User: The target is an inositol monophosphatase family protein from Actinomyces, possibly a single domain of it.

Target sequence: MSAGGGSVTPEPSDGPTSSACLEELLACGVAAVRQAAAFALNPGEELRVEAKAHRNDLVTQVDRGVEERIAGHLEATGVPIHGEEAHRVEDFETYRGRAWVLDPIDGTLNYVATHRDWAISLALVDDGAPTVAVLADPVADRLYTAIRGRGAWVQP

Starting minibinder sequence: MEEKISDEQREKLIQRAERILEEIANGKASPEKVAALYSVLLIISAAVNNDDSFMEKIRKKLK

The predicted pose of the binder on its target:
């Protein structure tokens, strides 16, 4: 058994801002969000709802579970994650590097009350500007992706 | 099987961005909400860039 030769071997570019690097980070983000979306659709137990700063600012164990799952999946990227619950980039508003930023359940009130019109939102920001986006609408079975300057797509 | 974002899907994304902006204006600004807005806006803006029907119209006018 032999591979077909060695006519194609090196990657063309692999810098942190190259298109190959962003495509790899996008793929990681998609995988992270997909497994977290599956959990959010079927968390396996009753919701435990808490009010945060005021009554309409809700959180559940699903928000925390989504954040934990995505953060765990993205750890291998070496890019820090800023989440809502347990994960934080210090001085995020002045942070100049790359970071994942996560809203684990955008629309937690809707998640709890109607079970629709909520989303999982993940972005890769670099020097304060978004470069990769992954947005899941799991009830609609849609996952939206984008890379700055390259286009946007949707898939089930 | 990735597809281009339809006009209907884009309109729903715009509506989501509007809801996030209302939350921010009503005092729920946080880095997470700003990130959610960044995600939606990046998707909307990138979808305009790869709209093949717009590019096809431009090409026809240049002939």
């Amino acid at each position: 058994m032999s591979a077909g030769g060695g006519s194609v071997t090196p990657e063309p570019s692999d810098g942190p801002t190259s298109s190959a690097c962003l495509e790899e980070l996008l793929a990681c983000g998609v995988a992270a969000v997909r497994q977290a979306a599956a959990f959010a659709l079927n968390p396996g137990e009753e919701l435990r709802v808490e009010a945060k700063a005021h009554r309409n600012d809700l959180v559940t164990q699903v928000d925390r579970g989504v954040e934990e799952r995505i953060a765990g999946h993205l750890e291998a990227t070496g890019v820090p994650i800023h989440g809502e619950e347990a994960h934080r980039v210090e001085d995020f508003e002045t942070y100049r590097g790359r970071a994942w930023v996560l809203d684990p359940i955008d629309g937690t009130l809707n998640y709890v009350a109607t079970h629709r019109d909520w989303a999982i939102s993940l972005a890769l920001v670099d020097d304060g500007a978004p470069t990769v986006a992954v947005l899941a609408d799991p009830v609609a079975d849609r996952l939206y992706t984008a890379i700055r300057g390259r286009g946007a797509w949707v898939q089930p | 099987m990735e597809e281009k974002i339809s006009d209907e899907q884009r309109e729903k994304l715009i509506q989501r961005a509007e809801r996030i902006l209302e939350e921010i204006a009503n005092g729920k600004a946080s880095p997470e909400k700003v990130a959610a807005l960044y995600s939606v806006l990046l998707i909307i803006s990138a979808a305009v860039n790869n709209d093949d029907s717009f590019m096809e119209k431009i090409r026809k006018k240049l002939k």

All structures and binding outcomes here are computed predictions, not measurements.

What happens when the binder's Lys4 goes to Gly and Leu42 to Tyr?

Reply: The pair is predicted to impair binding. Lys4, in the opening loop, rests on the target's Trp153, which glycine only grazes. In helix 2, Tyr42 keeps leucine's contacts with the target's Pro130, Thr131, Val132, Ala146 and Arg148 and adds a hydrogen bond to the Arg148 backbone, but the binder's Tyr38 loses Pro130. Lost packing or crowding could be responsible.

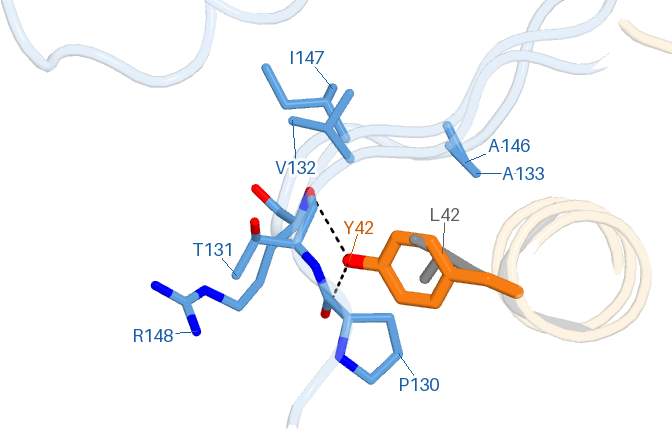
Leu42 to Tyr near the target's Pro130, Val132 and Arg148, with the old side chain gray, the new one orange and target residues blue. Dashes in these pictures mark polar contacts in a single prediction; the text counts only contacts that most of the models share.

User: What about Ala29 to Met?

Reply: Predicted affinity increases, and Met29 enters the running best. Neither residue makes steady contact with the target from this loop position, so the contacts leave the gain unexplained.

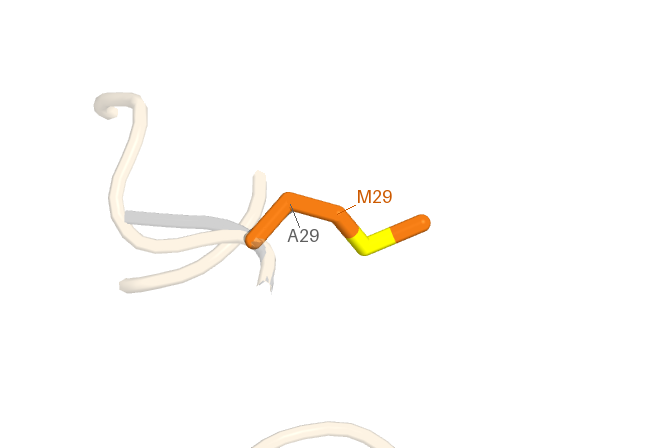
Ala29 to Met, with no target residue near enough to draw.

User: And Lys12 to Trp?

Reply: The calculation disfavors it. Lys12, in helix 1, has no stable partner, whereas tryptophan reaches the target's Leu135, Asp137 and Tyr144. Meanwhile, the binder's Ile43 loses the target's Ala146, so the large ring may disturb existing packing.

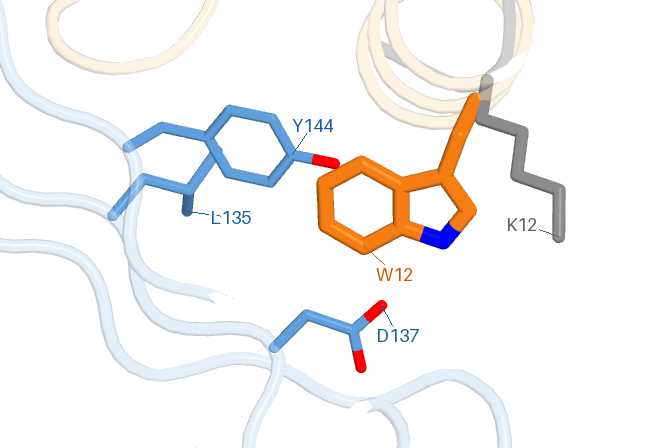
Lys12 to Trp beside the target's Leu135, Asp137 and Tyr144.

User: How does Pro31 to Val fare?

Reply: It is predicted to improve binding and joins Met29 in the running best. Early in helix 2, proline touches the target's His82 and Phe92. Valine keeps His82 and reaches His87 and Val101, while the binder's Val34 takes over Phe92. A branched nonpolar side chain may seat the helix better here.

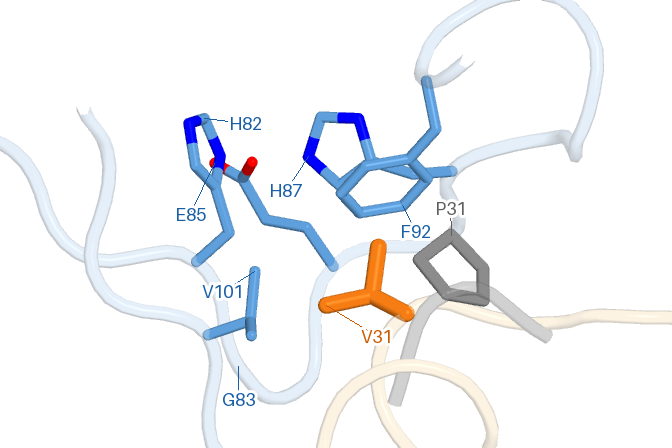
Pro31 to Val among the target's His82, His87, Phe92 and Val101.

User: What about Leu13 to Met with Arg16 to Gln?

Reply: Predicted affinity decreases. Both sit in helix 1, where methionine preserves leucine's contact with the target's Tyr144. Glutamine trades arginine's salt bridge to the target's Asp106 for a hydrogen bond. Losing that charge pairing is a plausible cause, though the mutations are not separated.

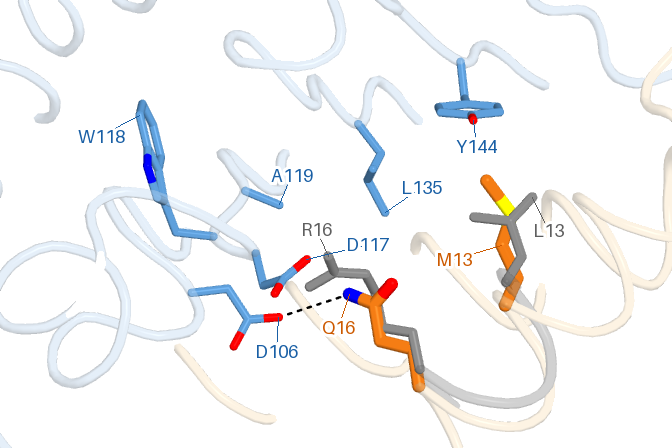
Leu13 to Met and Arg16 to Gln near the target's Tyr144 and Asp106.

User: And Glu2 to Phe?

Reply: This variant is disfavored by the calculation. Both side chains lie against the target's Trp153 and Gln155, so the aromatic ring finds no new partner for the opening loop. The contacts offer no clear reason for the decline.

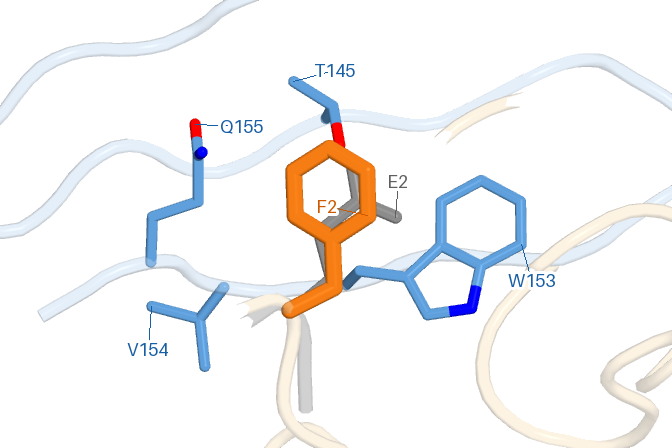
Glu2 to Phe beside the target's Trp153 and Gln155.

User: What comes of Gln9 to Ala with Leu42 to Asn?

Reply: Predicted affinity drops sharply, and the binder cannot be placed reliably. In the running best, Gln9 in helix 1 leans on the target's Tyr144, and Leu42 covers a largely nonpolar patch including the target's Pro130, Val132 and Ala133. Shortening one and making the other polar could weaken both contacts.

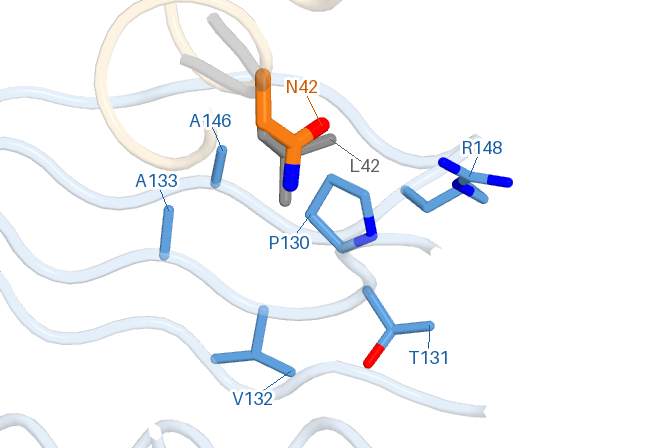
Leu42 to Asn with the target's Pro130, Val132, Ala133 and Arg148.

User: How about Val31 to Asp with Ala46 to Leu?

Reply: Together they are predicted to impair binding. Aspartate hydrogen-bonds to the target's His82 and touches Phe92, but gives up valine's contacts with His87 and Val101. Late in helix 2, Leu46 adds the target's Ala152 to alanine's contact with Gly151. The binder shifts position, perhaps because of the new charge, the extra bulk or both.

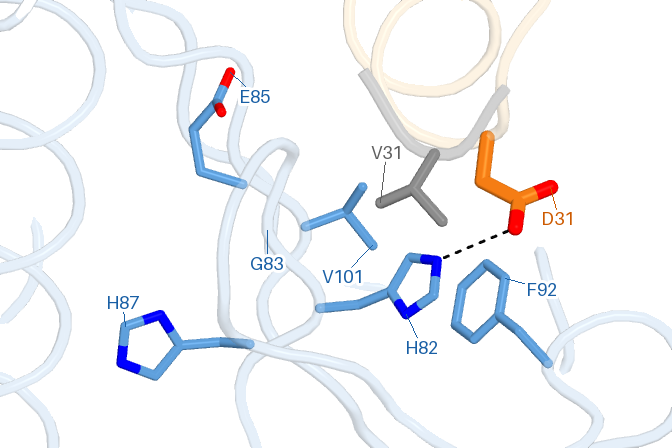
Val31 to Asp near the target's His82, His87, Phe92 and Val101.

User: What does Glu3 to Tyr do?

Reply: The calculation strongly disfavors it. The opening loop keeps its backbone hydrogen bond to the target's Val154, and tyrosine adds contact with Pro156. The binder's Ile43 loses the target's Ala146, but that hardly explains so large a drop.

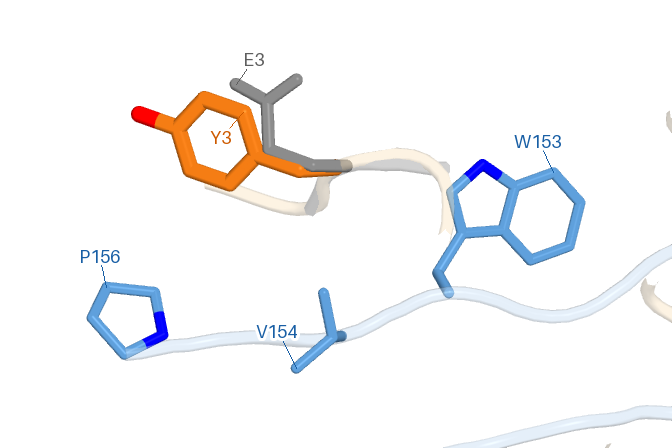
Glu3 to Tyr alongside the target's Trp153, Val154 and Pro156.

User: And Leu42 to Glu with Ala46 to Met?

Reply: They are predicted to impair binding severely, leaving no trustworthy model of the complex. Glutamate would bring charge to the patch leucine covers around the target's Pro130, and methionine would need room where alanine meets the target's Gly151. Either could be costly, though both variants with a polar residue 42 fare very poorly.

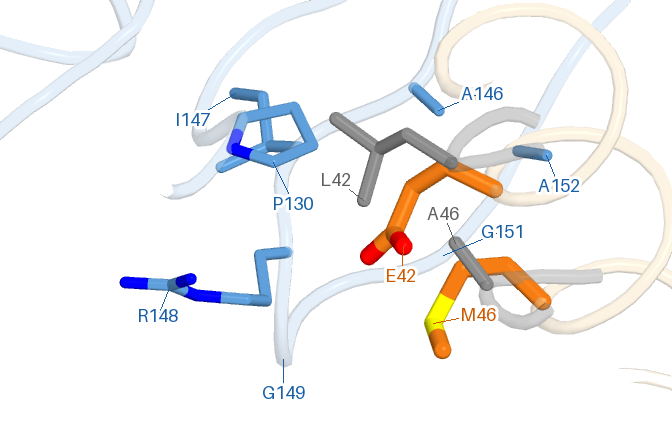
Leu42 to Glu and Ala46 to Met near the target's Pro130, Arg148 and Gly151.

User: What about Leu13 to Gln?

Reply: Predicted affinity falls. Leucine sits against the target's Tyr144, whereas glutamine only brushes it and Leu135. The binder's Val40 and Ile43 also lose the target's Leu135 and Ala146, respectively. Leucine probably supports a hydrophobic cluster that an amide serves poorly.

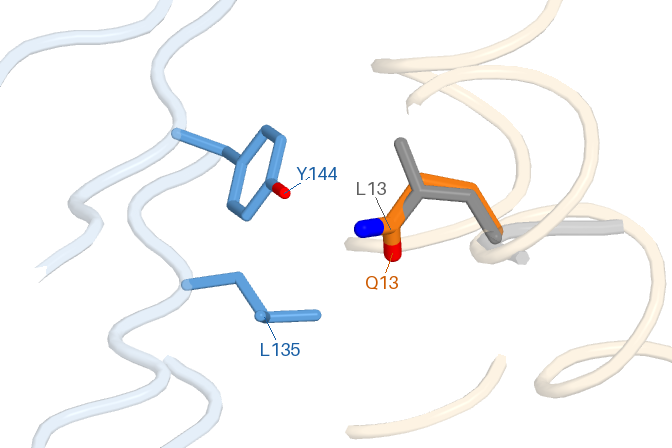
Leu13 to Gln beside the target's Leu135 and Tyr144.

User: How do Ala36 to Gly and Asp51 to Glu fare together?

Reply: The calculation disfavors the pair. Ala36 lightly touches the target's Asp103, Asp106 and Ser121, while glycine skims only Ser121 and may destabilize helix 2. In the following loop, Asp51 contacts the target's Arg150 and shares a backbone hydrogen bond with it, but glutamate holds neither interaction. Either change could account for the result.

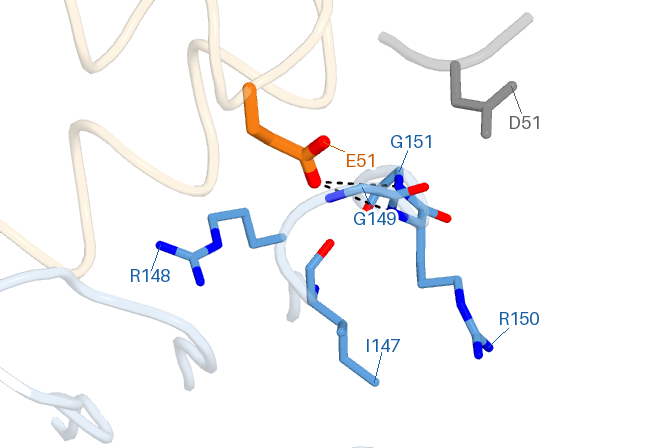
Asp51 to Glu near the target's Arg150, with the old binder overlaid on the new pose.

User: And Glu3 to Leu?

Reply: Predicted affinity decreases steeply. As with tyrosine, the backbone hydrogen bond to the target's Val154 survives. Both replacements remove a negative charge and add hydrophobic surface, suggesting that glutamate matters in a way the contacts do not reveal.

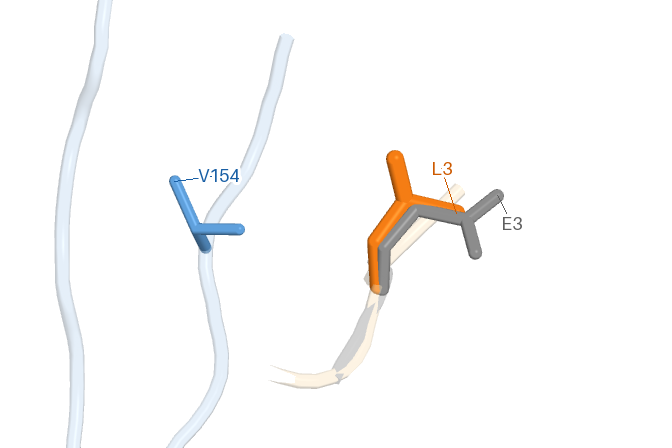
Glu3 to Leu beside the target's Val154.

User: What about Ile5 to Leu?

Reply: Predicted affinity is essentially unchanged, and the running best keeps Ile5. From the opening loop, both residues nestle against the target's Tyr144, Ala152, Trp153 and Val154. This site seems to accept either branching pattern in a hydrophobic side chain of this size.

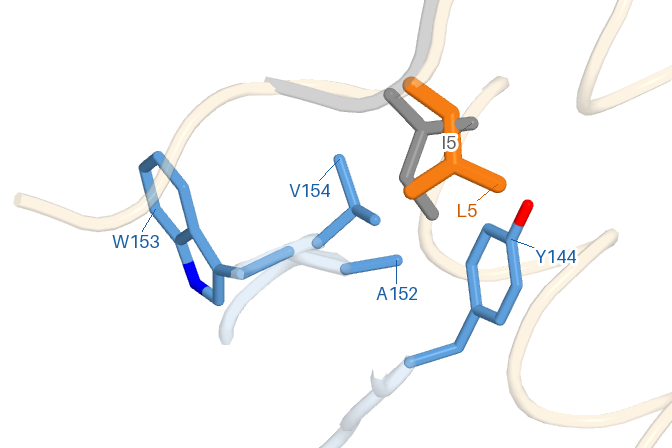
Ile5 to Leu against the target's Tyr144, Ala152, Trp153 and Val154.

User: What happens with Tyr38 to Ala?

Reply: It is strongly disfavored by the calculation. Tyrosine extends from helix 2 to the target's Val125 and Pro130, while alanine retains only Pro130. The binder's Lys33 gains salt bridges to the target's Asp103 and Asp106, but these apparently cannot replace the ring's broad packing.

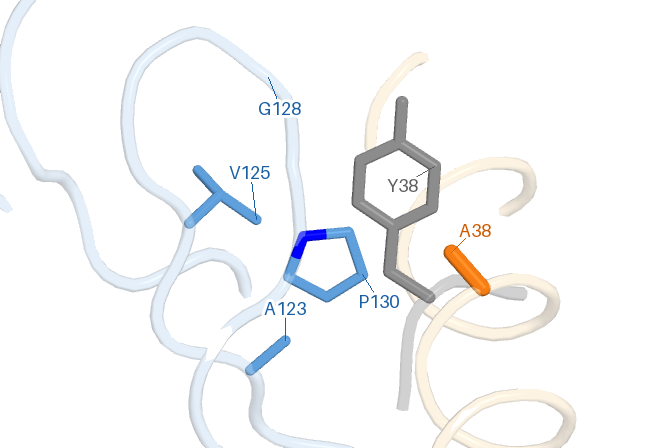
Tyr38 to Ala near the target's Val125, Gly128 and Pro130.

User: And Val31 to Asp by itself?

Reply: This mutation is predicted to impair binding. Aspartate again hydrogen-bonds to the target's His82 while losing His87 and Val101, and the binder's Val34 loses the target's Phe92. Nonpolar packing seems worth more here than that bond. Aspartate is thus unfavorable even without Leu46, whose own effect remains uncertain.

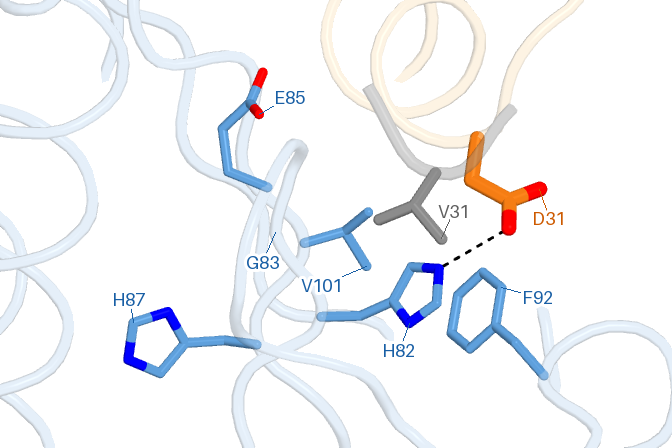
Val31 to Asp among the target's His82, His87, Phe92 and Val101.

User: How about Met29 to Tyr with Asn50 to Gly?

Reply: Predicted affinity falls a long way. In the current running best, Met29 touches the target's Val89, whereas tyrosine merely grazes Glu93. Asn50 meets the target's Gly151 and hydrogen-bonds to the Ala152 backbone, but glycine makes no lasting contact. The loops at both ends of helix 2 may loosen, and neither mutation can be singled out.

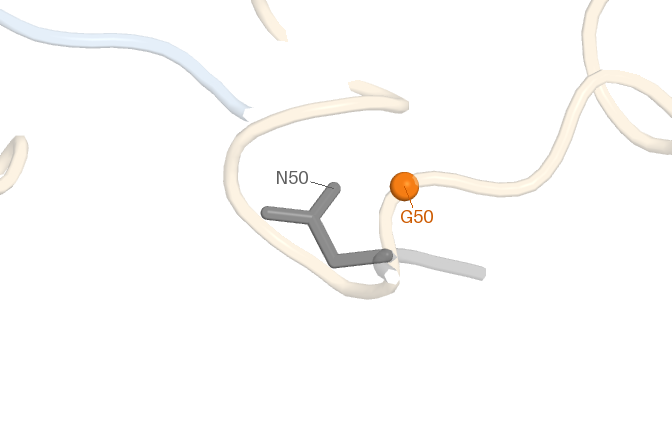
Asn50 to Gly, with the old binder overlaid on the new pose and no target residue near enough to draw.

User: What about Lys28 to Glu with Ser39 to Ala?

Reply: The pair is predicted to improve binding and enters the running best. Lys28 has no steady partner, and glutamate puts this loop's new negative charge near the target's Asp57, hardly an obvious benefit. Ser39 and Ala39 both lightly touch the target's Ser121, Leu122, Ala123 and Ala133. Alanine may suit that mostly nonpolar surface and stabilize helix 2, and the binder's Arg19 gains a salt bridge to the target's Asp106. Neither mutation can take sole credit.

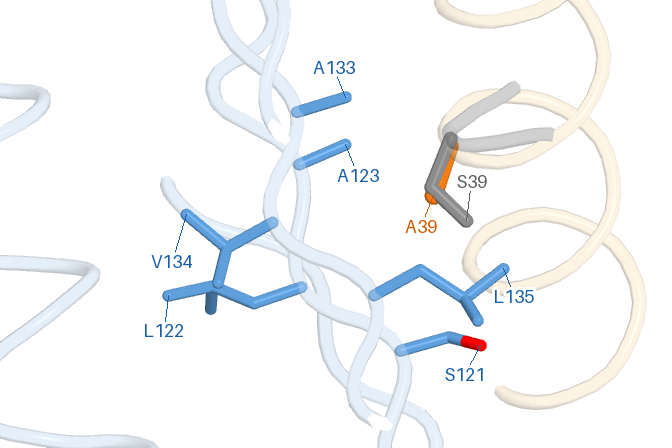
Ser39 to Ala facing the target's Ser121, Leu122, Ala123 and Ala133.

User: Which design is best overall?

Reply: The running best now carries Lys28 to Glu, Ala29 to Met, Pro31 to Val and Ser39 to Ala. Its predicted affinity is far above the starting design's, and its interface is modeled with confidence.

Final sequence: MEEKISDEQREKLIQRAERILEEIANGEMSVEKVAALYAVLLIISAAVNNDDSFMEKIRKKLK

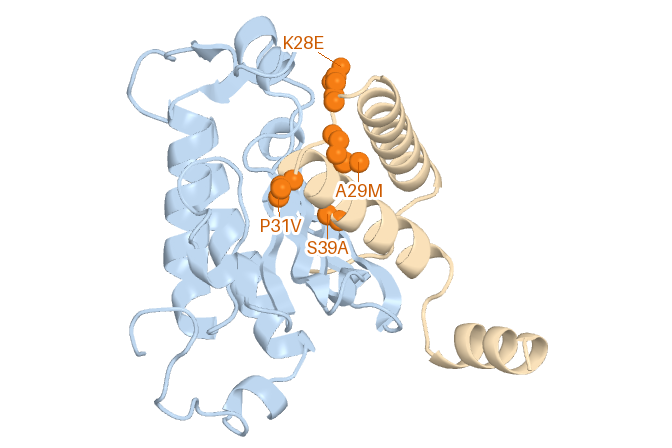
The whole final complex, with the target pale blue, the binder pale orange and side chains that differ from the start as orange spheres.

User: What does this target want from a binder?

Reply: The predictions favor nonpolar packing along helix 2: valine at 31 by the target's His82, a large ring at 38 over the target's Val125 and Pro130, and Leu42 and Ile43 against the target's strands around Ala133. Small residues at 39 and 46 and Asn50 near the target's Gly151 also appear suitable, though that evidence comes from paired mutations.

Nearer the binder's N-terminus, the predictions favor isoleucine or leucine at 5 and leucine at 13, both against the target's Tyr144. Arg16 and Arg19 supply positive charge for the target's Asp106. Glu2, Glu3 and Met29 are preferred for reasons the contacts leave unclear.

The calculation argues against aspartate at 31, glutamine at 13, alanine at 38, hydrophobic replacements at 2 or 3, tryptophan at 12 and, more tentatively, polar residues at 42. An extra contact or hydrogen bond is not enough to raise predicted affinity, especially when existing nonpolar packing is lost.